User: Which surface of the target does this minibinder cover? The target is a helix-turn-helix protein from Micromonosporaceae, possibly a single domain of it.

Target sequence: MSGNLPTPYAELADIIASLPLLLREARRTRRLSLRAAAKELGMSFSTVSRIEAGDDCALSNAIAVLRWLDRMPIGGAS

Starting binder, 78 residues: MSEKEALEFEKRLKAEYREVVKKGILPKKTARKAYKIYREFKESMPKDPKERVKKLEEFAEGLALAARLAKRRRKLLA

Here is the predicted structure of the unmutated complex.
Amino acid sequence: MSGNLPTPYAELADIIASLPLLLREARRTRRLSLRAAAKELGMSFSTVSRIEAGDDCALSNAIAVLRWLDRMPIGGAS
Amino acid sequence: MSEKEALEFEKRLKAEYREVVKKGILPKKTARKAYKIYREFKESMPKDPKERVKKLEEFAEGLALAARLAKRRRKLLA
Repeated sequence: MSGNLPTPYAELADIIASLPLLLREARRTRRLSLRAAAKELGMSFSTVSRIEAGDDCALSNAIAVLRWLDRMPIGGAS
Repeated sequence: MSEKEALEFEKRLKAEYREVVKKGILPKKTARKAYKIYREFKESMPKDPKERVKKLEEFAEGLALAARLAKRRRKLLA
């Protein structure tokens, strides 16, 4: 398998590449519409919709989504 | 972080990015995200040293968040 852990940078890139899936899964777990999730994230509906669709987003928006995901762990004890 | 710590961190990020590109071990989608993240980071870096430190701190937060989420995701899939 792997003899080394991925670098922190490679791991960030991998997580951001998975962001559409992670965002959708977290939204479903919390039972939030795209609009409700956008309100929690402090982003426009169109920005969140594009992120979930797999479009590139600004790094600051990606980090905001990561903060939001961290408060609502994927498949966690919610 | 100090201005010296920020310069060292930025140097390490450049080295990590170059390793990602050089090794070519990441999925194509992840490699594209790695490229775009670094390009945006470089293009958005302010000239003022204090503002550079703030930007690097935001990036370091992103790395920490990504590491936590990746670890949780691996545990759920194990």

Advisor: It covers a mostly helical face where the target's Y9, L12, I15, I16, L59, I63 and L66 form a hydrophobic patch, bordered by the charged E11, D14, D56, R67 and D70. The binder's first helix meets the area around target Y9, its second reaches toward D56 and L59, and its third runs across the patch. Every structure and effect on binding here comes from computation, not experiment.

User: What does K36R/I37V/R68K do to the starting binder?

Advisor: It is predicted to diminish binding greatly. In helix 2, I37 lies against target Y9, A13, I16 and L59, while the shorter valine reaches only I16. R36 and K68 preserve the salt bridges to target D56 and D70, though binder K33 loses its bridge to D56. Thinner hydrophobic packing is a plausible cause, but the swaps are not separated.

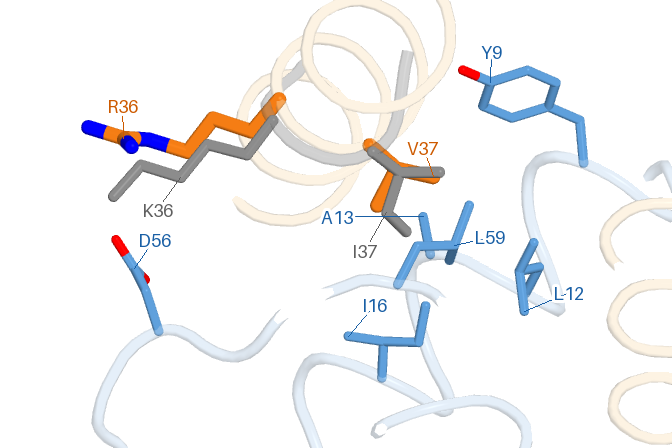
I37V and K36R beside target Y9, L12, A13, I16, D56 and L59, with old side chains gray, new ones orange and target residues blue. These views use one predicted model apiece and draw its polar contacts as dashes; some don't hold up in repeat predictions, and the text doesn't count them.

User: And R68Y alone?

Advisor: It scores far below the starting design. R68, in helix 3, forms a salt bridge with target D70, which a neutral tyrosine cannot do. The lost charge may be responsible, though the tyrosine cannot be placed reliably in the model.

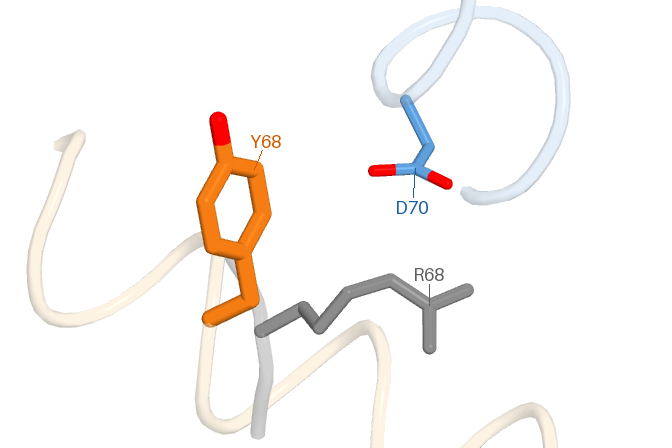
R68Y near target D70.

User: How does L65W fare?

Advisor: The modelled interface deteriorates sharply, so the starting design remains the current lead. L65, in helix 3, nestles against target L66, R67 and D70. Tryptophan may be too bulky for that space, but its position is too uncertain to tell.

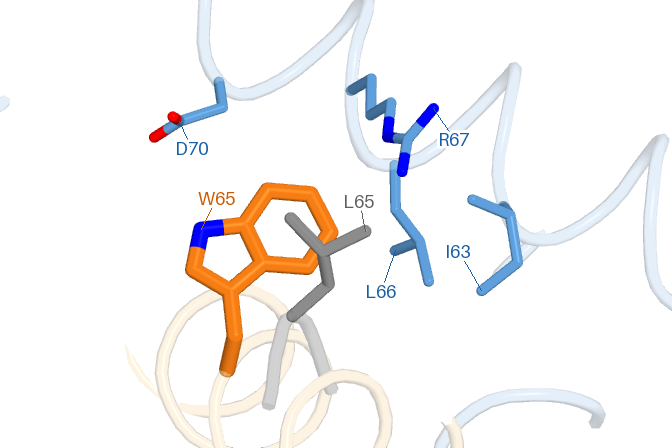
L65W with target I63, L66, R67 and D70.

User: What about V21M/L63M/L65I?

Advisor: This trial is predicted to boost binding, and all three swaps enter the current lead. In helix 3, M63 keeps leucine's contacts with target P8 and L12 and adds Y9, while I65 meets the same target L66, R67 and D70 as before. Position 21, in helix 1, has no consistent contact either way. Binder E16 also picks up target P8, and binder L69 shifts from target L66 to I15. No single swap can take the credit.

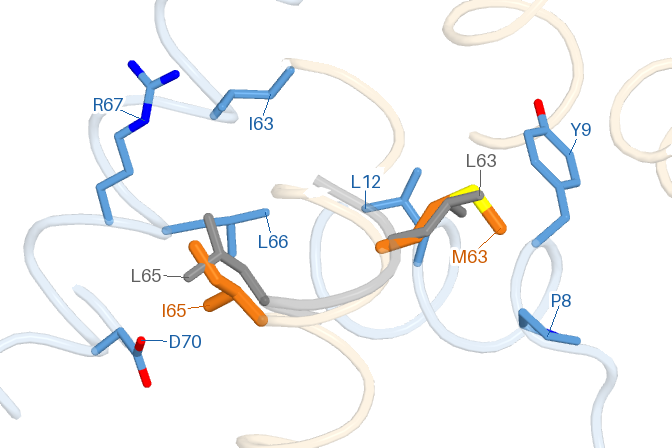
L65I and L63M among target P8, Y9, L12, L66, R67 and D70.

User: What happens with T30S/I37Q/E40Q?

Advisor: The predicted effect is strongly negative. All three sit in helix 2. S30 hydrogen-bonds to target D14 but gives up threonine's packing against A13 and D14. Q37 only grazes the target where isoleucine rests on Y9, A13 and I16. Q40 retains the hydrogen bond to the target's L59 backbone but loses packing on A58 and L59. Together they probably loosen this helix's fit.

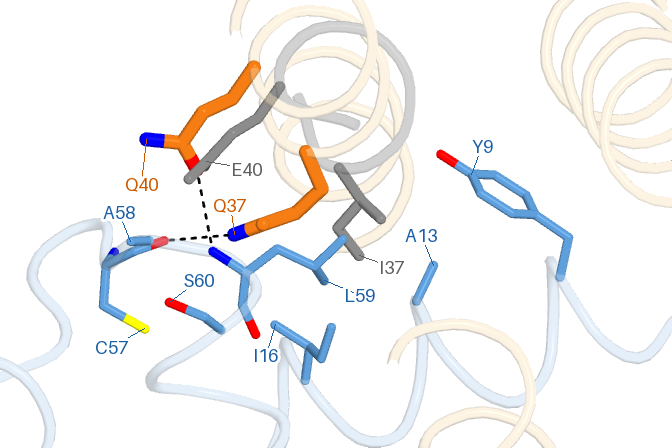
I37Q and E40Q with target Y9, A13, I16, C57, A58 and L59.

User: What does G62A do?

Advisor: The modelled interface improves, and A62 joins the current lead. Glycine at this helix 3 position only brushes target L12 and L66, whereas alanine settles against target I63. The added methyl group probably fills a small hydrophobic gap and may also steady the helix. Binder E40 loses contact with target A58 along the way.

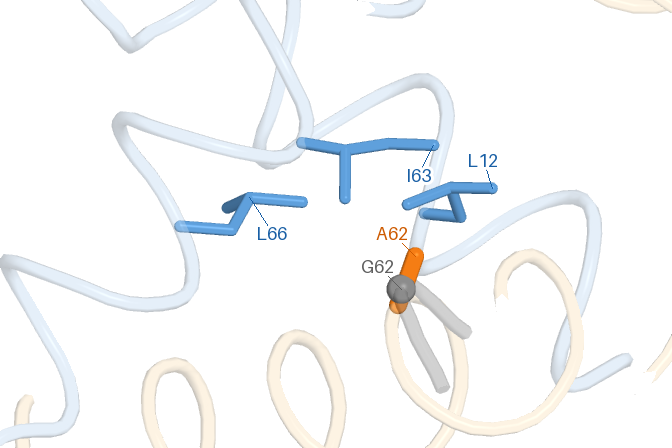
G62A near target L12, I63 and L66.

User: And F59L?

Advisor: It scores about level with the current lead, which keeps F59. The helix 3 phenylalanine touches target Y9, L12 and L59, while leucine scarcely reaches L12, and binder A34 also loses its packing against target Y9. The contacts do not explain why this costs so little.

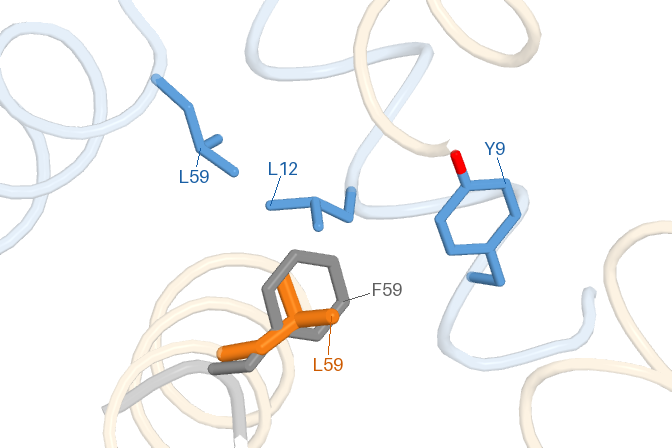
F59L beside target Y9, L12 and L59.

User: How does A66Y compare?

Advisor: It underperforms badly in silico. A66 tucks helix 3 against target L12 and I15. Tyrosine leaves L12 and extends to target D14, S18, L22 and L66, hydrogen-bonding to S18 and the D14 backbone. Meanwhile, binder V20, T30 and K33 lose their packing on target A10, D14 and A17, respectively. The large ring seems to win its contacts by displacing other parts of the binder.

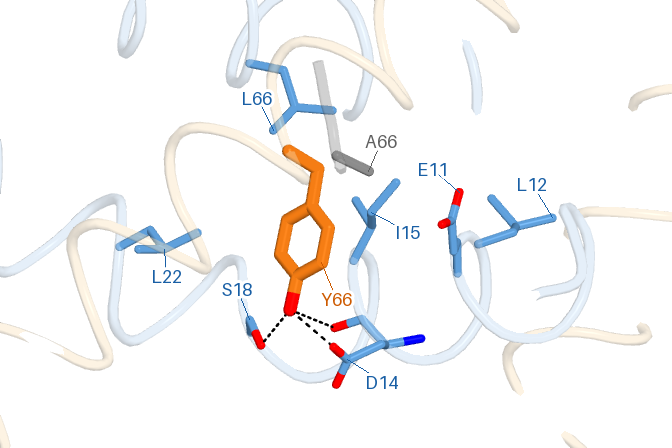
A66Y among target L12, D14, I15, S18, L22 and L66.

User: What comes of K23R/I65V/A67R?

Advisor: The predicted effect is negative. In helix 3, the smaller V65 loses target R67, as does the packing from binder E61. The new arginine at binder position 67 forms a salt bridge with target E11, which alanine hardly reaches, and also engages target P8 and the P6 backbone. Position 23 makes no stable contact before or after. The lost packing may outweigh the additions, though this trial cannot assign blame.

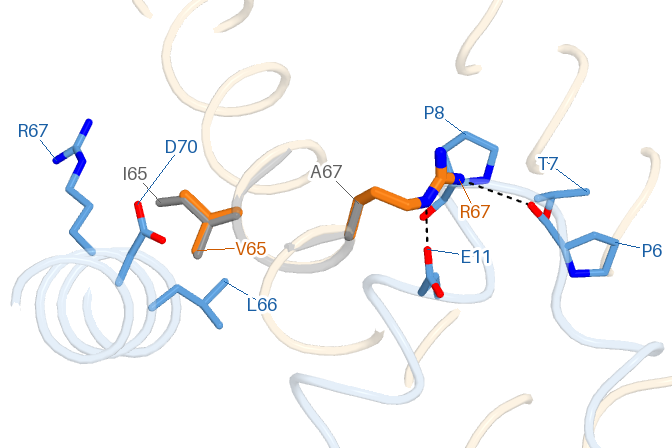
I65V and A67R with target P6, P8, E11, L66, R67 and D70.

User: What about E16K/F59I/E61Q?

Advisor: Predicted binding diminishes steeply. E16, in helix 1, lies along target T7, P8 and Y9 and hydrogen-bonds to the Y9 backbone, while lysine keeps only T7. Glutamate generally suits the exposed backbone amides at the start of a helix, as lysine does not. I59 has no lasting target contact, and Q61 forfeits the salt bridge to target R67. Any of these losses could contribute.

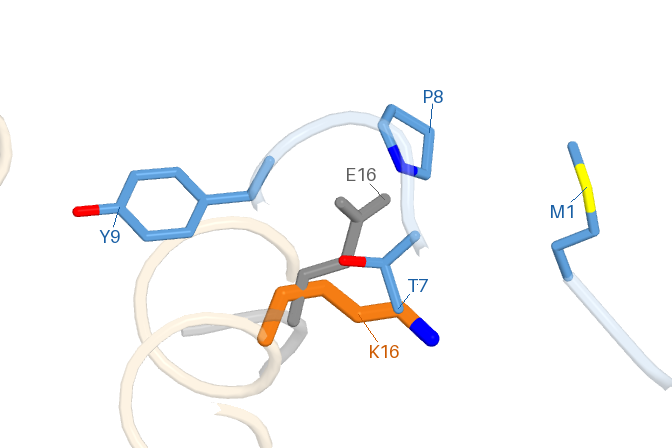
E16K near target T7, P8 and Y9.

User: And E16Y/I37V/L69I?

Advisor: This trial scores below the current lead. Y16 stays against target Y9 but loses T7 and P8, and its hydrogen bond goes to the A10 backbone instead. V37 trades target Y9 and A13 for C57 and L59. In helix 3, I69 keeps target L69 but lets go of I15. Reduced coverage of the target helix carrying Y9 is a possible common cause.

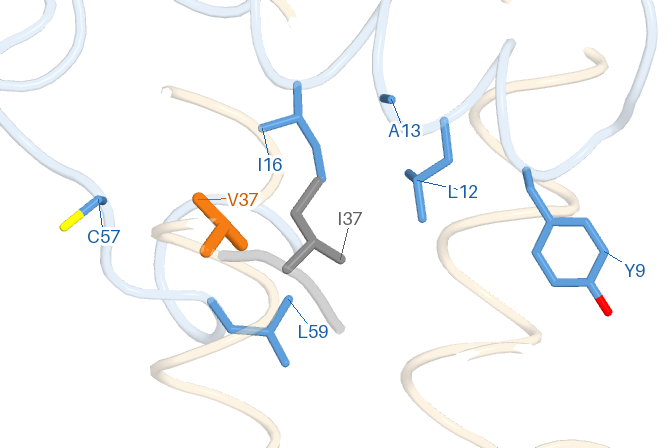
I37V with target Y9, A13, I16, C57 and L59.

User: What does M63L do?

Advisor: Predicted binding is essentially unchanged, and M63 stays. Leucine still meets target P8 and L12, dropping only Y9. That contact therefore looks dispensable, which hints that the earlier gain from V21M/L63M/L65I owes more to the other swaps or to their combination.

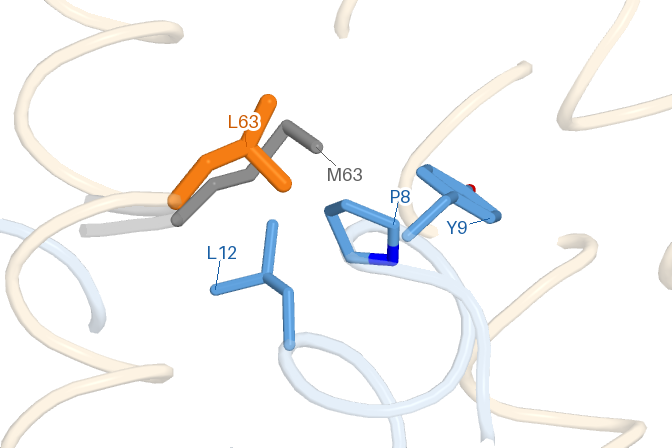
M63L beside target P8, Y9 and L12.

User: How does K33A/I65L/A67P turn out?

Advisor: The modelled interface deteriorates severely. In helix 2, A33 touches target A13 and I16 instead of A17, and lysine's salt bridge to target D56 disappears. L65 keeps isoleucine's partners. P67 rests against target E11, but proline lacks the backbone hydrogen a helix needs and may distort helix 3. Consistent with that, binder E58 loses its bridge to target R67 and binder F59 loses target Y9, though proline's share is not isolated.

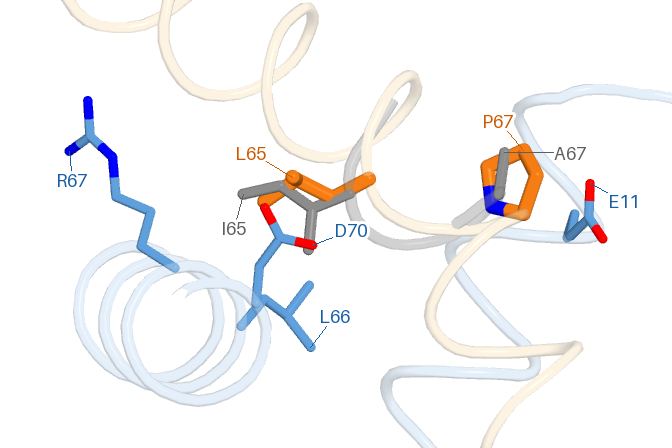
I65L and A67P with target E11, L66, R67 and D70.

User: What about R73K?

Advisor: The predicted effect is neutral, so the current lead keeps R73. This arginine, late in helix 3, only skims target S18, L21 and L22. Lysine forms a salt bridge with target D14, contacts I15 and hydrogen-bonds to S18. Why those additions bring no benefit is unclear from the contacts.

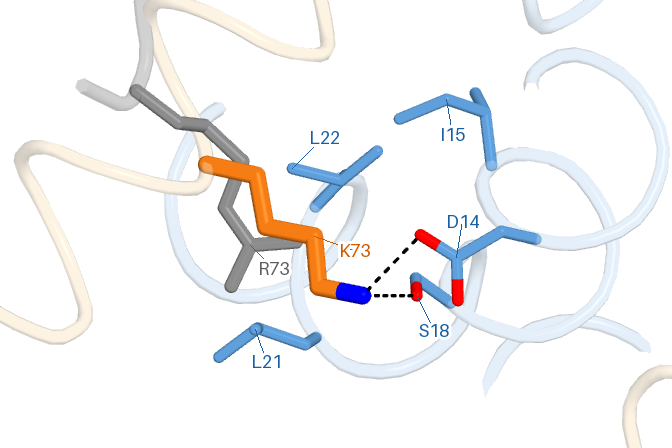
R73K near target D14, I15, S18, L21 and L22.

User: And I65L/R68H/L69P?

Advisor: It underperforms the current lead by a wide margin in silico. L65 exchanges target D70 for I63, and H68 loses the salt bridge to D70. Binder L69 sits against target I15 and L69, whereas proline hardly reaches I15. Binder E58 and E61 also lose interactions with target R67. Lost charge pairing and a disturbed helix 3 are both plausible causes.

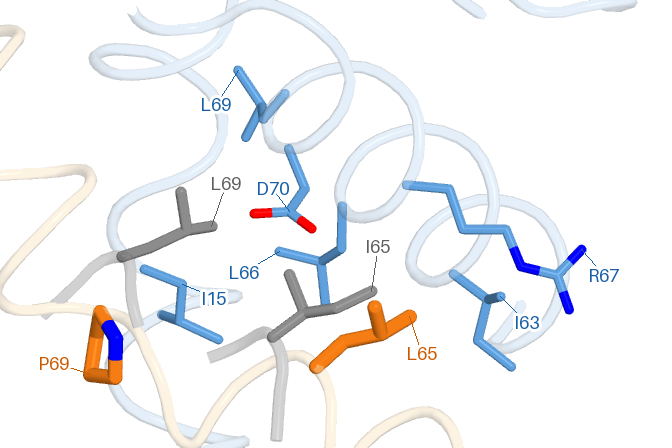
I65L and L69P among target I15, I63, L66, R67, L69 and D70.

User: What happens with E40I/F59I/A70R?

Advisor: It is predicted to diminish binding substantially. I40 still touches target L59, but its side chain cannot make glutamate's hydrogen bond to that backbone. I59 retains only a glancing contact with target L59, losing Y9 and L12. R70 keeps alanine's contacts with target E11 and I15, adding L5 and salt bridges to E11 and D14, while binder E58 loses its packing on target I63 and its bridge to R67. The new charge pairs apparently fail to offset the losses, and arginine's bulk could itself be a burden.

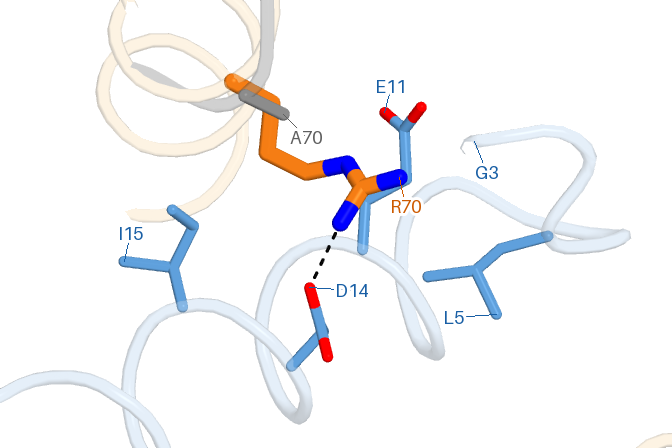
A70R with target L5, E11, D14 and I15.

User: Which design is best overall?

Advisor: The one carrying V21M/G62A/L63M/L65I. It scores far above the starting design, and its interface is predicted with confidence.

Final sequence: MSEKEALEFEKRLKAEYREVMKKGILPKKTARKAYKIYREFKESMPKDPKERVKKLEEFAEAMAIAARLAKRRRKLLA

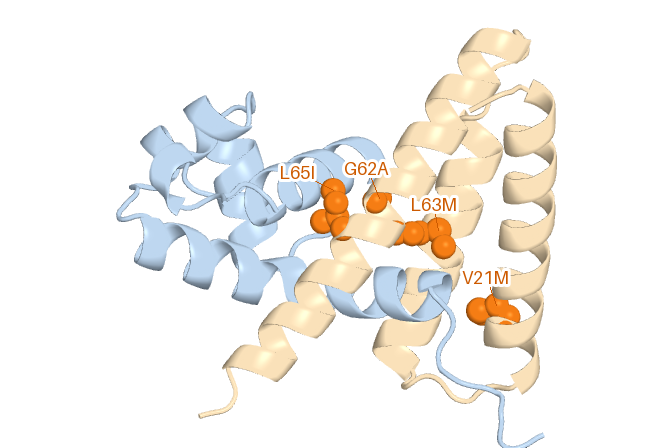
The whole final complex, with the target pale blue, the binder pale orange and side chains that differ from the start as orange spheres.

User: What does this target want from a binder?

Advisor: The predictions favor closely fitted hydrophobic side chains over the target's central patch: binder I37, I65 and L69, with alanine at 62 and 66. A62 is the only gain traced to a single swap. Position 63 accepts methionine or leucine, and 59 accepts phenylalanine or leucine, while isoleucine there appears only in combinations that score poorly.

Around the patch, they favor binder E16 and E40 hydrogen-bonding to the target backbone at Y9 and L59, binder K33 and K36 facing target D56, binder E58 and E61 facing target R67, and binder R68 facing target D70. Much of this rests on modelled contacts and combined swaps, so individual contributions are uncertain.

They disfavor large aromatics at binder positions 65, 66 and 68 and, less conclusively, a smaller or polar residue at 37 and proline within helix 3. Extra contacts alone do not reliably boost predicted binding, especially when existing packing is lost.